How can one antibody surface satisfy greasy, polar and charged neighbours at once? That is the problem this site poses. The target, an RT0821/Lpp0805 family surface protein from Niveibacterium, offers a strand where methionine and tryptophan sit close to serine, aspartate and asparagine. A proline lies just beyond, and several arginines and lysines surround the patch. A binder needs flat, nonpolar side chains for some of these, hydrogen bonds for others, and care over where it puts charge.

Every structure and every effect on binding described here is a computed prediction; nothing was measured in a laboratory.

Target: MQVRRFTYMCALGLVLGAQQAAAFNIQFASEVPSAHFSEADRATHEQMLRTLLATAPDGKRMSWDNPGTRSGGAAVARRTTAQQGKRCRDVQIKTYFRALKADNTMRACQGEDGNWTLAN

Starting antibody, VH then VL: VH: EVQLVQSGAEVKKPGSSVKVSCKASGGNFSEDIISWVRQAPGQGLEWMGGYDVKKRKANYAQKFQGRVTITADESTSTAYMELSSLRSEDTAVYYCARSLFNPYVPSKNGNRPLHYWGQGTLVTVSS VL: DIQMTQSPSSLSASVGDRVTITCRASQSIDDKVNWYQQKPGKAPKLLIYDADKFFSGVPSRFSGSGSGTDFTLTISSLQPEDFATYYCQQEYSSRYTFGQGTKLEIK

Here is the predicted structure of the unmutated complex.
């Protein structure tokens, strides 16, 4: 069962040029809150993740909520290290849409353009 | 989509009363807290009171206690604010605001921010 | 009632500047401060609630911090659309109060 597909793209083979934060399109998403986010809520969530990764110290939590859609997200970055010349961080991401909740941790690395992409 | 639409501008004489309406759409009005906030020309925001629709209970700022009445009609999803014994210093824009309930993110003290605001109603009190 | 004192009352800044606005409560109010933006002729908009959480649709250049009596709103890189008046508001008491407002003007 496909667990997730993000609208963020992992930068497989991409080493230079403009690199956006990968957005995953989550196809089987009735249990994955972000697939239910409105356009505005998704934009808020993605912007929060970009800001967290770029500027927040390890352990600093960021969050957003929309009570009108009963949606929200939070994240924290930890374990910032250098890997193969790149700055990389573990990011724990929590989301909710109504009663649906998710809690995922993944590793992201910063490319030469300053953008963050998911690591394997 | 959460919206608040207020009744139109009013011109009143000193000593009279005004009743401003605020119609809500979207969300769940029966779980809302509806607040009224005023702003005199060139001045800051002043909270007047709020009405918990579920508990059917109003709470007022001390400055307005005895002059303001805040009510709601669930069947029409409309809140009302009535201010009596008007004076020229009551000239202001009057806003309604909704504080939505989110059971998936509990509030520690039951209080809420003012999530969505109406467009405002200018009330002018002049002789 | 709990008094909220904002400073400065007005501020001039340029696009790209980092701006900090402060709010002081007359007693400890935990994290129960909200921040609103108001443009002329428009209703206020919620930006930050519970001191440091942002409302959906709010640009991440806005951030809040503080607890107890001292709170700040920070705009990390000022944009042209950020010139407005900003209000803090406490919700520790069920009798809400606003600060006096801080007008942010273009330099």
């Amino acid at each position: 069962m496909q667990v997730r597909r993000f609208t963020y793209m992992c930068a497989l083979g991409l080493v230079l040029g403009a690199q956006q934060a990968a957005a995953f399109n989550i196809q089987f998403a009735s249990e994955v809150p972000s697939a239910h986010f409105s356009e505005a809520d998704r934009a808020t969530h993605e912007q929060m993740l970009r800001t967290l990764l770029a500027t927040a110290p390890d352990g600093k939590r960021m969050s957003w909520d929309n009570p009108g859609t009963r949606s929200g997200g939070a994240a924290v970055a930890r374990r910032t290290t250098a890997q193969q010349g790149k700055r990389c961080r573990d990011v724990q991401i929590k989301t909710y849409f109504r009663a649906l909740k998710a809690d995922n941790t993944m590793r992201a690395c910063q490319g030469e353009d300053g953008n963050w992409t998911l690591a394997n | 989509e959460v919206q608040l639409v207020q009744s139109g501008a009013e011109v009143k004489k000193p000593g009279s009363s005004v009743k401003v309406s605020c119609k809500a759409s979207g969300g769940n009005f029966s779980e809302d807290i509806i607040s009224w906030v005023r702003q005199a020309p060139g001045q800051g925001l002043e909270w007047m009171g709020g009405y918990d629709v579920k508990k059917r209970k109003a709470n007022y700022a001390q400055k307005f206690q005895g002059r303001v009445t805040i009510t709601a009609d669930e069947s029409t999803s409309t809140a009302y604010m009535e201010l009596s014994s008007l004076r020229s210093e009551d000239t202001a824009v009057y806003y309604c605001a909704r504080s939505l309930f989110n059971p998936y993110v509990p509030s520690k003290n039951g209080n809420r921010p003012l999530h969505y605001w109406g467009q405002g109603t200018l009330v002018t009190v002049s002789s | 009632d709990i008094q909220m004192t904002q400073s400065p009352s007005s501020l001039s800044a340029s696009v790209g500047d980092r701006v900090t606005i402060t709010c002081r409560a007359s007693q400890s109010i935990d994290d129960k401060v909200n921040w609103y933006q108001q443009k002329p002729g428009k209703a206020p908009k919620l930006l930050i609630y519970d001191a440091d959480k942002f409302f959906s649709g709010v640009p991440s250049r806005f951030s809040g911090s503080g607890s107890g009596t001292d709170f700040t709103l920070t705009i990390s890189s000022l944009q042209p659309e950020d010139f407005a008046t900003y209000y803090c508001q406490q919700e520790y008491s069920s009798r809400y109060t606003f600060g006096q407002g801080t007008k942010l003007e273009i330099k």

Residues are numbered sequentially along each chain. In the starting model, CDR-H3 of VH reaches target P67, Y96 and R98, while CDR-L2 of VL lies along target M62 to P67. This design is the first template, and each trial is compared with the template of its moment.

### Trial 1: two neighbours in CDR-H3

VH L100 packs against target P67, and VH N102 hydrogen-bonds to target Y96. What happens with L100->M + N102->F, which keeps the first side chain nonpolar and turns the second from a polar amide into an aromatic ring?

The pair is expected to hurt, so the template stays. The model gives no reliable placement for the changed design, so its new contacts are unknown. One possible reason is that phenylalanine's side chain cannot replace the amide's hydrogen bond, but the trial doesn't separate the two changes.

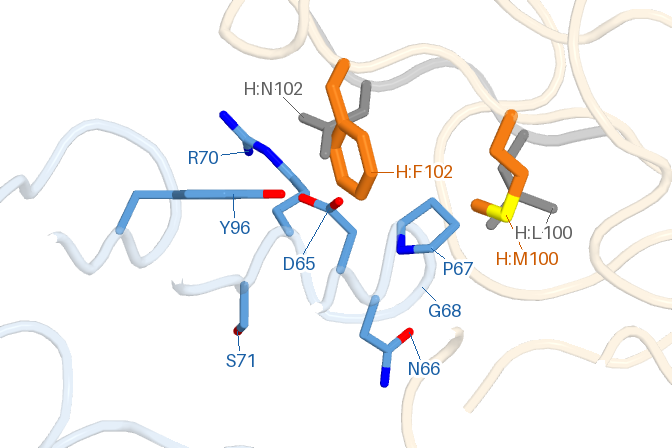
Close-up of VH N102->F and L100->M with target residues including P67, R70 and Y96; old side chains are gray, new ones orange and target residues blue. Throughout, dashed lines are the polar contacts of just the one model drawn; the text goes by what most predictions agree on, which may be fewer bonds.

### Trial 2: glycine and lysine in CDR-H3

VH N102 still bonds to target Y96, and VH Y104 packs on target R70, Y96, R98 and A99. Can the loop manage with N102->G + Y104->K, losing one side chain and swapping a ring for a positive charge?

This is expected to hurt badly, and the template is unchanged. Again there is no dependable pose to read. Lysine would bring positive charge towards two arginines, a likely source of repulsion, though the loss of N102's amide may also contribute.

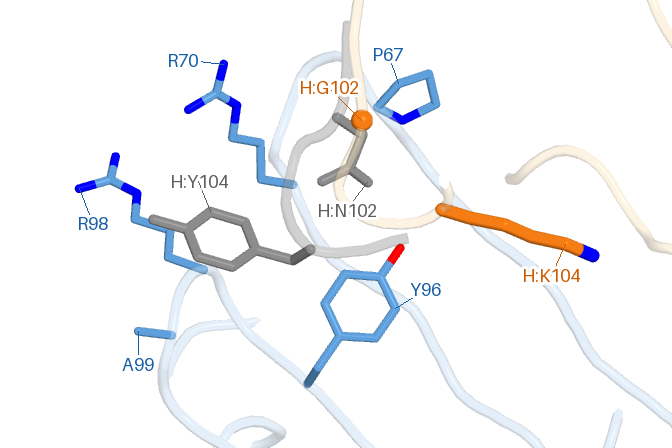
Close-up of VH Y104->K and N102->G, laid onto the earlier design's pose, with target P67, R70, Y96, R98 and A99.

### Trial 3: a hydroxyl in CDR-L2, an acid in CDR-L3

VL F54 packs on target M48, M62 and W64, while its backbone pairs with S63 and D65. VL S93 has no lasting contact with the target. What does F54->Y + S93->D do?

Together the changes are expected to help, and the result becomes the template. Y54 packs on target M62, S63 and W64 and keeps both backbone bonds, but no longer reaches M48. D93 still has no lasting contact, and VL S60 loses its backbone bond to target Q47. These contacts don't explain the gain.

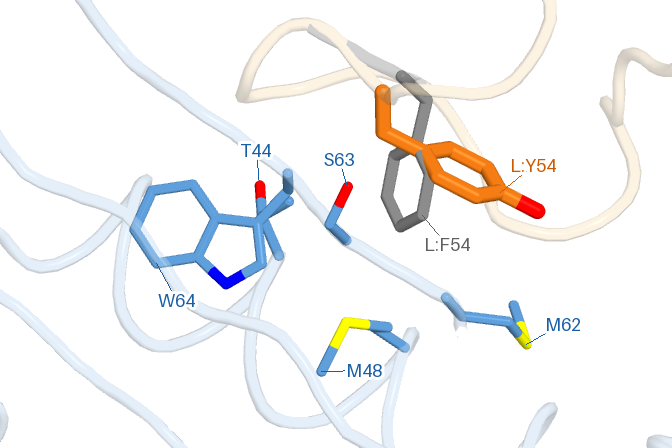
Close-up of VL F54->Y with target T44, M48, M62, S63 and W64.

### Trial 4: a ring removed, a ring simplified

VH Y104 covers target R70, Y96, R98 and A99; VL Y54 lies on M62, S63 and W64. Would Y104->L in VH + Y54->F in VL serve as well, given that both new residues are nonpolar?

No: a large loss is predicted, and the template carries on as before. The model can't place the variant confidently. Leucine has no aromatic ring to lay against the arginines and Y96, which may matter, but the share owed to each change is unknown.

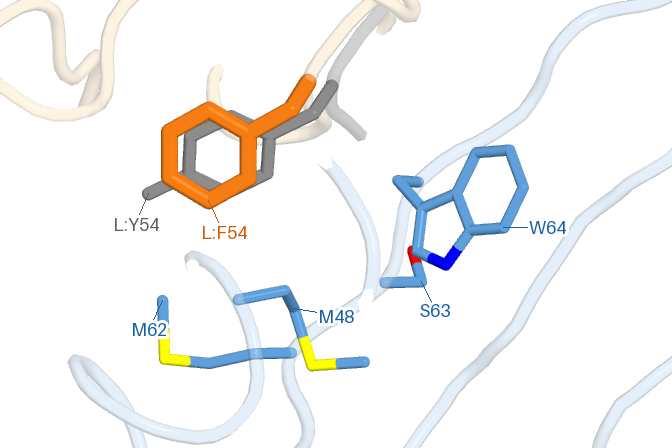
Close-up of VL Y54->F with target M48, M62, S63 and W64.

### Trial 5: proline beside the ring

VL D52 makes no lasting contact in the template, and VL Y54 still packs on target M62, S63 and W64. If D52 seems idle, is D52->P + Y54->F a safe pair?

It is expected to hurt badly, so neither change is kept. No trustworthy pose comes back. Proline restricts the backbone, which could disturb a loop whose neighbour at position 54 relies on backbone bonds; that remains a guess, since Y54->F came along too.

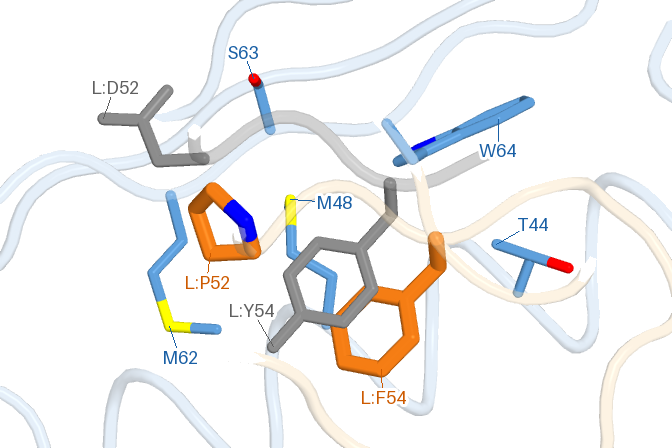
Close-up of VL Y54->F and D52->P with target T44, M48, M62, S63 and W64.

### Trial 6: trimming both loops

VH P103 packs on target R70. VL S56 hydrogen-bonds to target D41 and T44, packs on W64 and N66, and pairs through its backbone with D65. How much is lost with P103->L in VH + S56->G in VL?

A great deal, by prediction, and the template stands. G56 keeps only the backbone pairing, and L103 finds no steady partner. VH E31 also loses its salt bridge with target R70, while VH Y104 gains contacts at R98 and K101. Glycine has no hydroxyl to replace serine's bonds, a likely part of the cost.

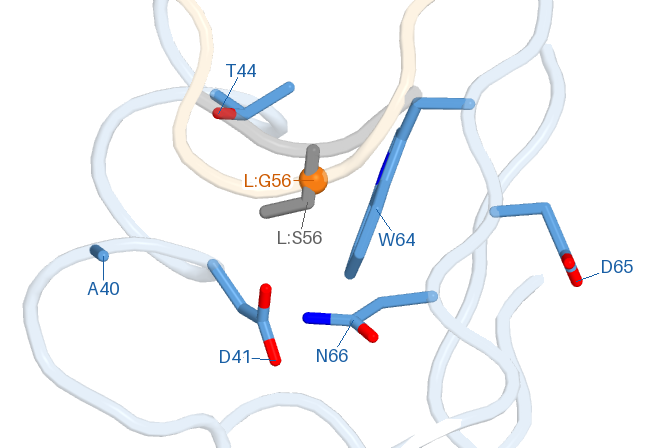
Close-up of VL S56->G with target A40, D41, T44, W64, D65 and N66.

### Trial 7: an acid next to the ring

VL K53 only grazes target S63, and VL Y54 packs on M62, S63 and W64. What follows from K53->D + Y54->F, which reverses a charge and removes a hydroxyl?

The pair is expected to help, and it becomes the template. D53 hydrogen-bonds to both the side chain and the backbone of target S63. F54 now packs on Q47, M48, T51, M62 and W64, keeping its backbone bonds. VH contacts with R70 are lost, including E31's salt bridge, while N102 gains a bond to D65. The new bonds at S63 may contribute, but the two changes aren't separated.

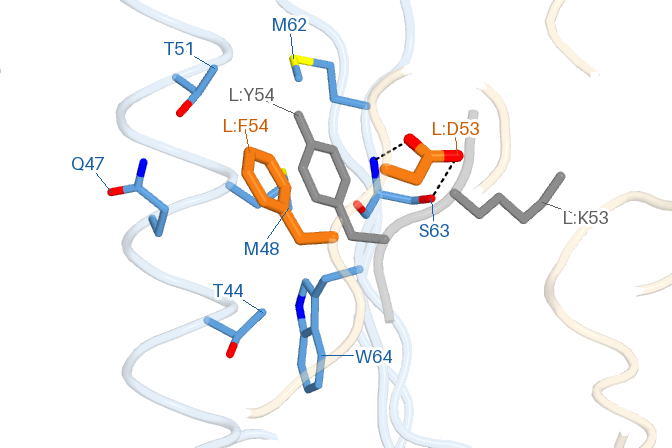
Close-up of VL Y54->F and K53->D with target T44, Q47, M48, T51, M62, S63 and W64.

### Trial 8: an amide over the proline

VL F55, also in CDR-L2, packs on target P67. Can F55->Q hold that spot with a polar chain?

It is expected to hurt badly; F55 remains in the template. The variant has no confident placement. Glutamine lacks the nonpolar ring that rests on proline, which probably explains some of the loss.

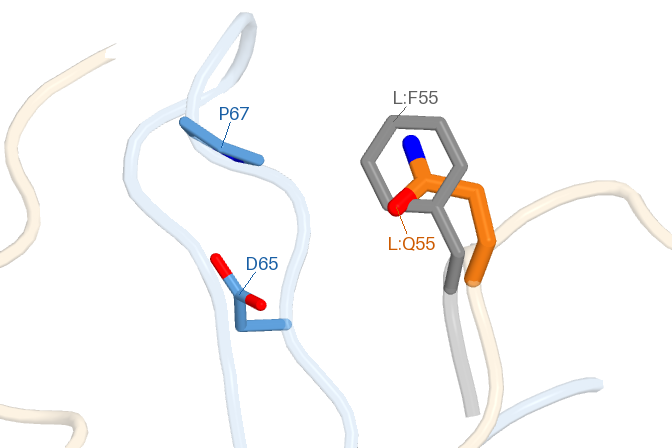
Close-up of VL F55->Q with target D65 and P67.

### Trial 9: shortening a framework tyrosine

VL Y49 belongs to the framework, yet it hydrogen-bonds to target S63 and to the backbone of D65, and packs on W64 and D65. Is Y49->N, still polar but smaller, enough?

The predicted loss is large, and the template keeps Y49. N49 has no steady contact with the target; a new VH Y104 contact with R98 doesn't make up for it. The shorter, ringless side chain probably cannot cover the same ground.

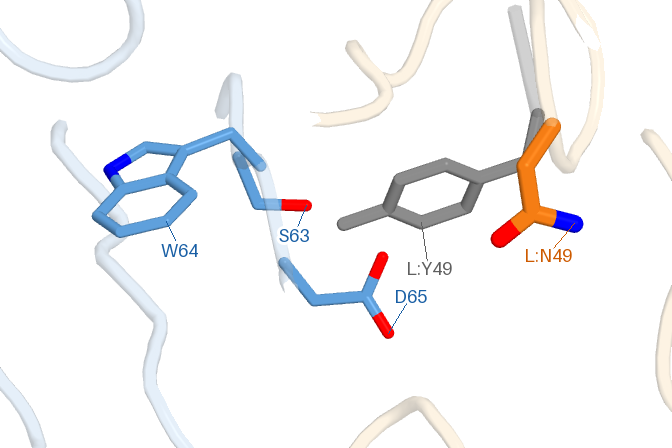
Close-up of VL Y49->N with target S63, W64 and D65.

### Trial 10: a larger ring over the proline

VL F55 packs on target P67. If an aromatic ring suits proline, does F55->W suit it better?

The change is expected to hurt, and the template doesn't move. W55 still packs on P67 and adds D65, but VH V105 loses its contact with D65 and VL D52 loses M62. The bulkier ring may displace neighbours, so more contact at one position isn't a gain overall.

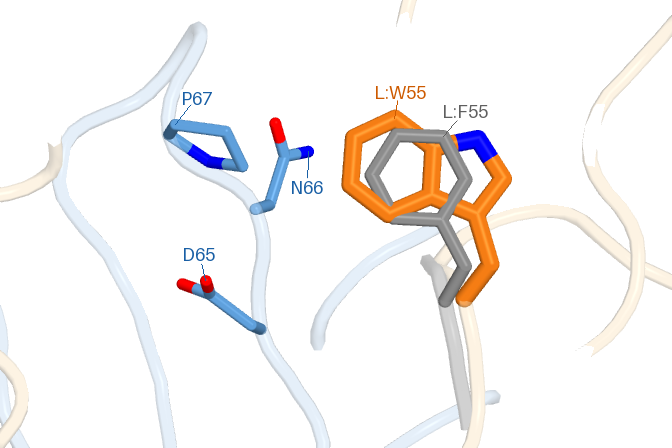
Close-up of VL F55->W with target D65, N66 and P67.

### Trial 11: the same ring with a hydroxyl

Again the starting point is VL F55 on target P67. Could F55->Y keep the ring and tolerate an added polar group?

It, too, is expected to hurt, so phenylalanine stays. Y55 makes only marginal contact with T44, D65 and P67. Meanwhile VH N102 trades its Y96 bond for contacts with P67, R70 and the backbone of S71, and VH Y104 leaves Y96 and K101. The added polarity may suit the proline less well.

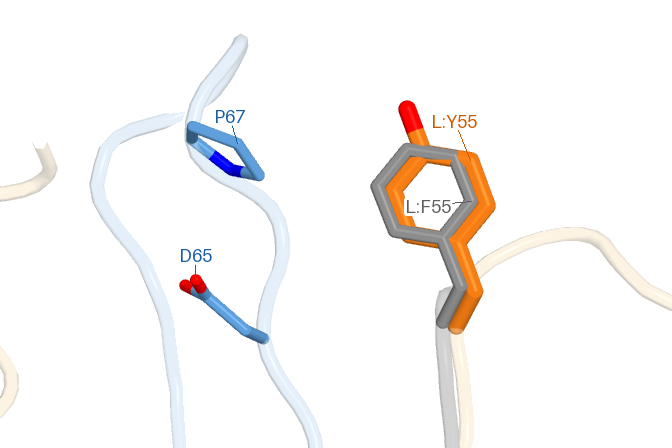
Close-up of VL F55->Y with target D65 and P67.

### Trial 12: two tyrosines replaced

VH Y104 packs on target Y96 and K101; VL Y49 bonds to S63 and the D65 backbone and packs on W64 and D65. Can small or flexible polar groups stand in, as Y104->Q in VH + Y49->S in VL?

A severe loss is predicted, and the template is retained. No reliable pose shows what replaces the old contacts. Both changes remove an aromatic ring, a plausible shared cause.

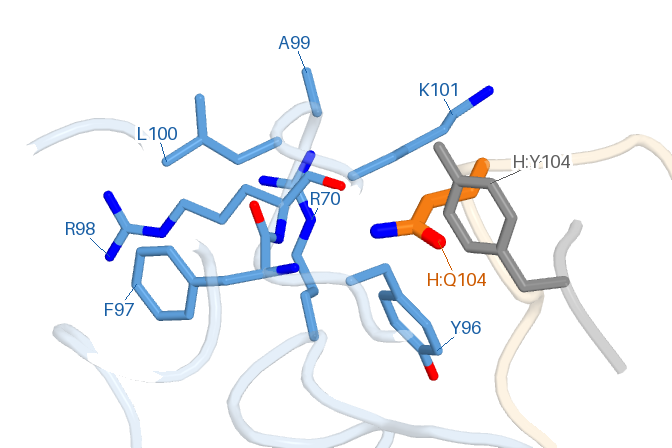
Close-up of VH Y104->Q, laid onto the earlier design's pose, with target residues including R70, Y96, R98 and K101.

### Trial 13: serine and arginine in CDR-H3

VH N102 hydrogen-bonds to target D65 and Y96, and VH Y104 packs on Y96 and K101. Does N102->S + Y104->R preserve enough?

The pair is expected to hurt, and the template holds. S102 keeps both hydrogen bonds. R104 keeps Y96 but loses K101, while VH Y116 gains G68. Arginine's positive charge is probably unwelcome near the target's own basic residues.

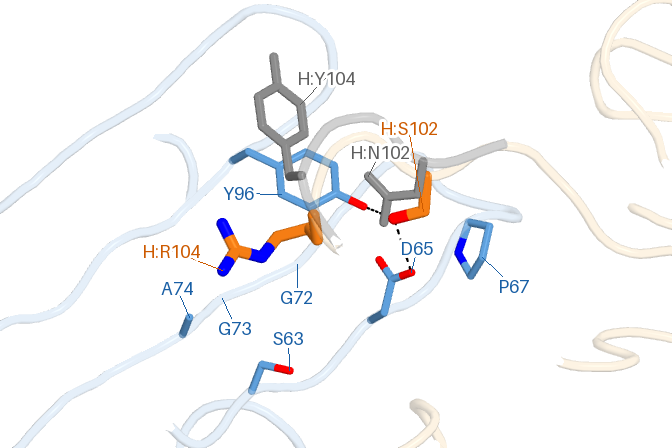
Close-up of VH Y104->R and N102->S with target residues including D65, P67 and Y96.

### Trial 14: methionine alone

VH L100 packs on target P67. What does L100->M do without a partner, exchanging one nonpolar chain for a more flexible one?

It is expected to help and becomes the template. M100 still packs on P67. VH N102 gives up Y96 for P67, R70 and the S71 backbone, and VH Y104 leaves Y96 and K101. The same shifts accompany a loss in trial 11, so they don't explain this gain.

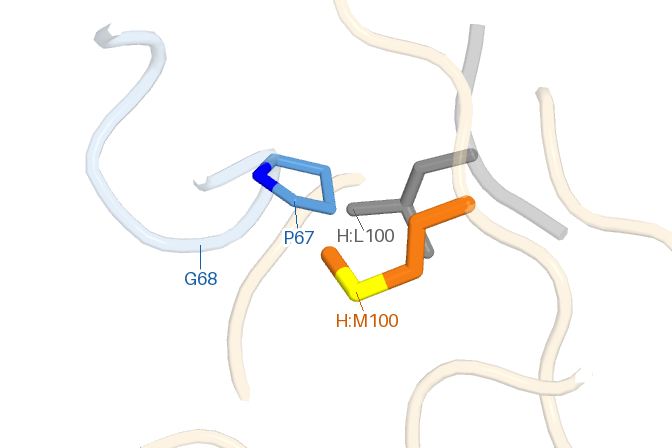
Close-up of VH L100->M with target P67 and G68.

### Trial 15: aliphatic chains for two tyrosines

VH Y104 now packs on target R70, R98 and A99, and VL Y49 keeps its bonds to S63 and D65 and its packing on W64. Will Y104->L in VH + Y49->I in VL do, with bulk but no ring or hydroxyl?

The model expects this to hurt badly, and the template survives. There is no confident pose. Neither new side chain can form the hydrogen bonds Y49 makes, which likely accounts for part of the loss.

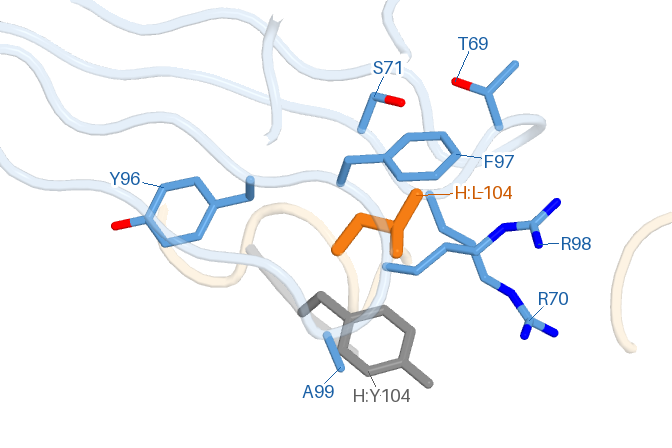
Close-up of VH Y104->L, laid onto the earlier design's pose, with target residues including R70, Y96, R98 and A99.

### What this target wants from a binder

The best design is the template from trial 14. It differs from the start by L100->M in VH and K53->D + S93->D in VL, with position 54 back to phenylalanine, and is predicted to bind far better than the start.

Final antibody, VH then VL: VH: EVQLVQSGAEVKKPGSSVKVSCKASGGNFSEDIISWVRQAPGQGLEWMGGYDVKKRKANYAQKFQGRVTITADESTSTAYMELSSLRSEDTAVYYCARSMFNPYVPSKNGNRPLHYWGQGTLVTVSS VL: DIQMTQSPSSLSASVGDRVTITCRASQSIDDKVNWYQQKPGKAPKLLIYDADDFFSGVPSRFSGSGSGTDFTLTISSLQPEDFATYYCQQEYDSRYTFGQGTKLEIK

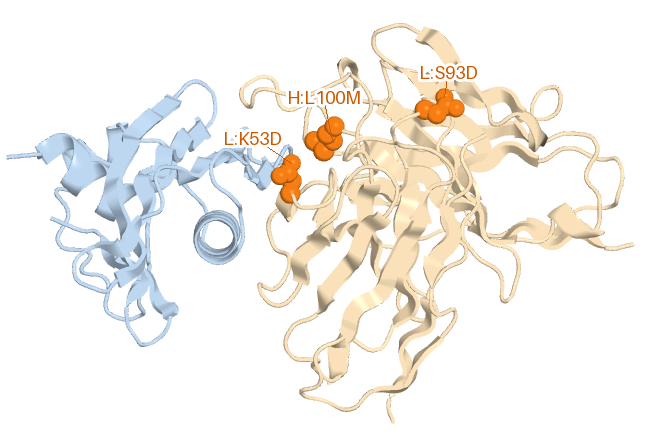
The whole final complex, with the target pale blue, the binder pale orange and the side chains that differ from the start as orange spheres.

The predictions favor phenylalanine at VL 55, over target P67: glutamine, tryptophan and tyrosine each lose when tried alone. They also favor tyrosine at VL 49, where hydrogen bonding and packing combine; asparagine alone fails badly, and serine and isoleucine fail in pairs.

At VL 54, an aromatic residue suits target M62 and W64, but the choice between phenylalanine and tyrosine is unsettled, because each was always changed with a partner. Aspartate at VL 53 can bond to S63, and serine at VL 56 to D41 and T44; both look useful, though neither was isolated.

In VH, keep tyrosine at 104, near R70 and R98. Lysine, arginine, leucine and glutamine all appear in losing pairs, so added positive charge and a missing ring are both best avoided, with some doubt about each one's share. At VH 100, methionine is favored over leucine against P67, for reasons the contacts don't reveal. At VH 102, a small polar side chain can keep its hydrogen bonds, but no change there was tested alone.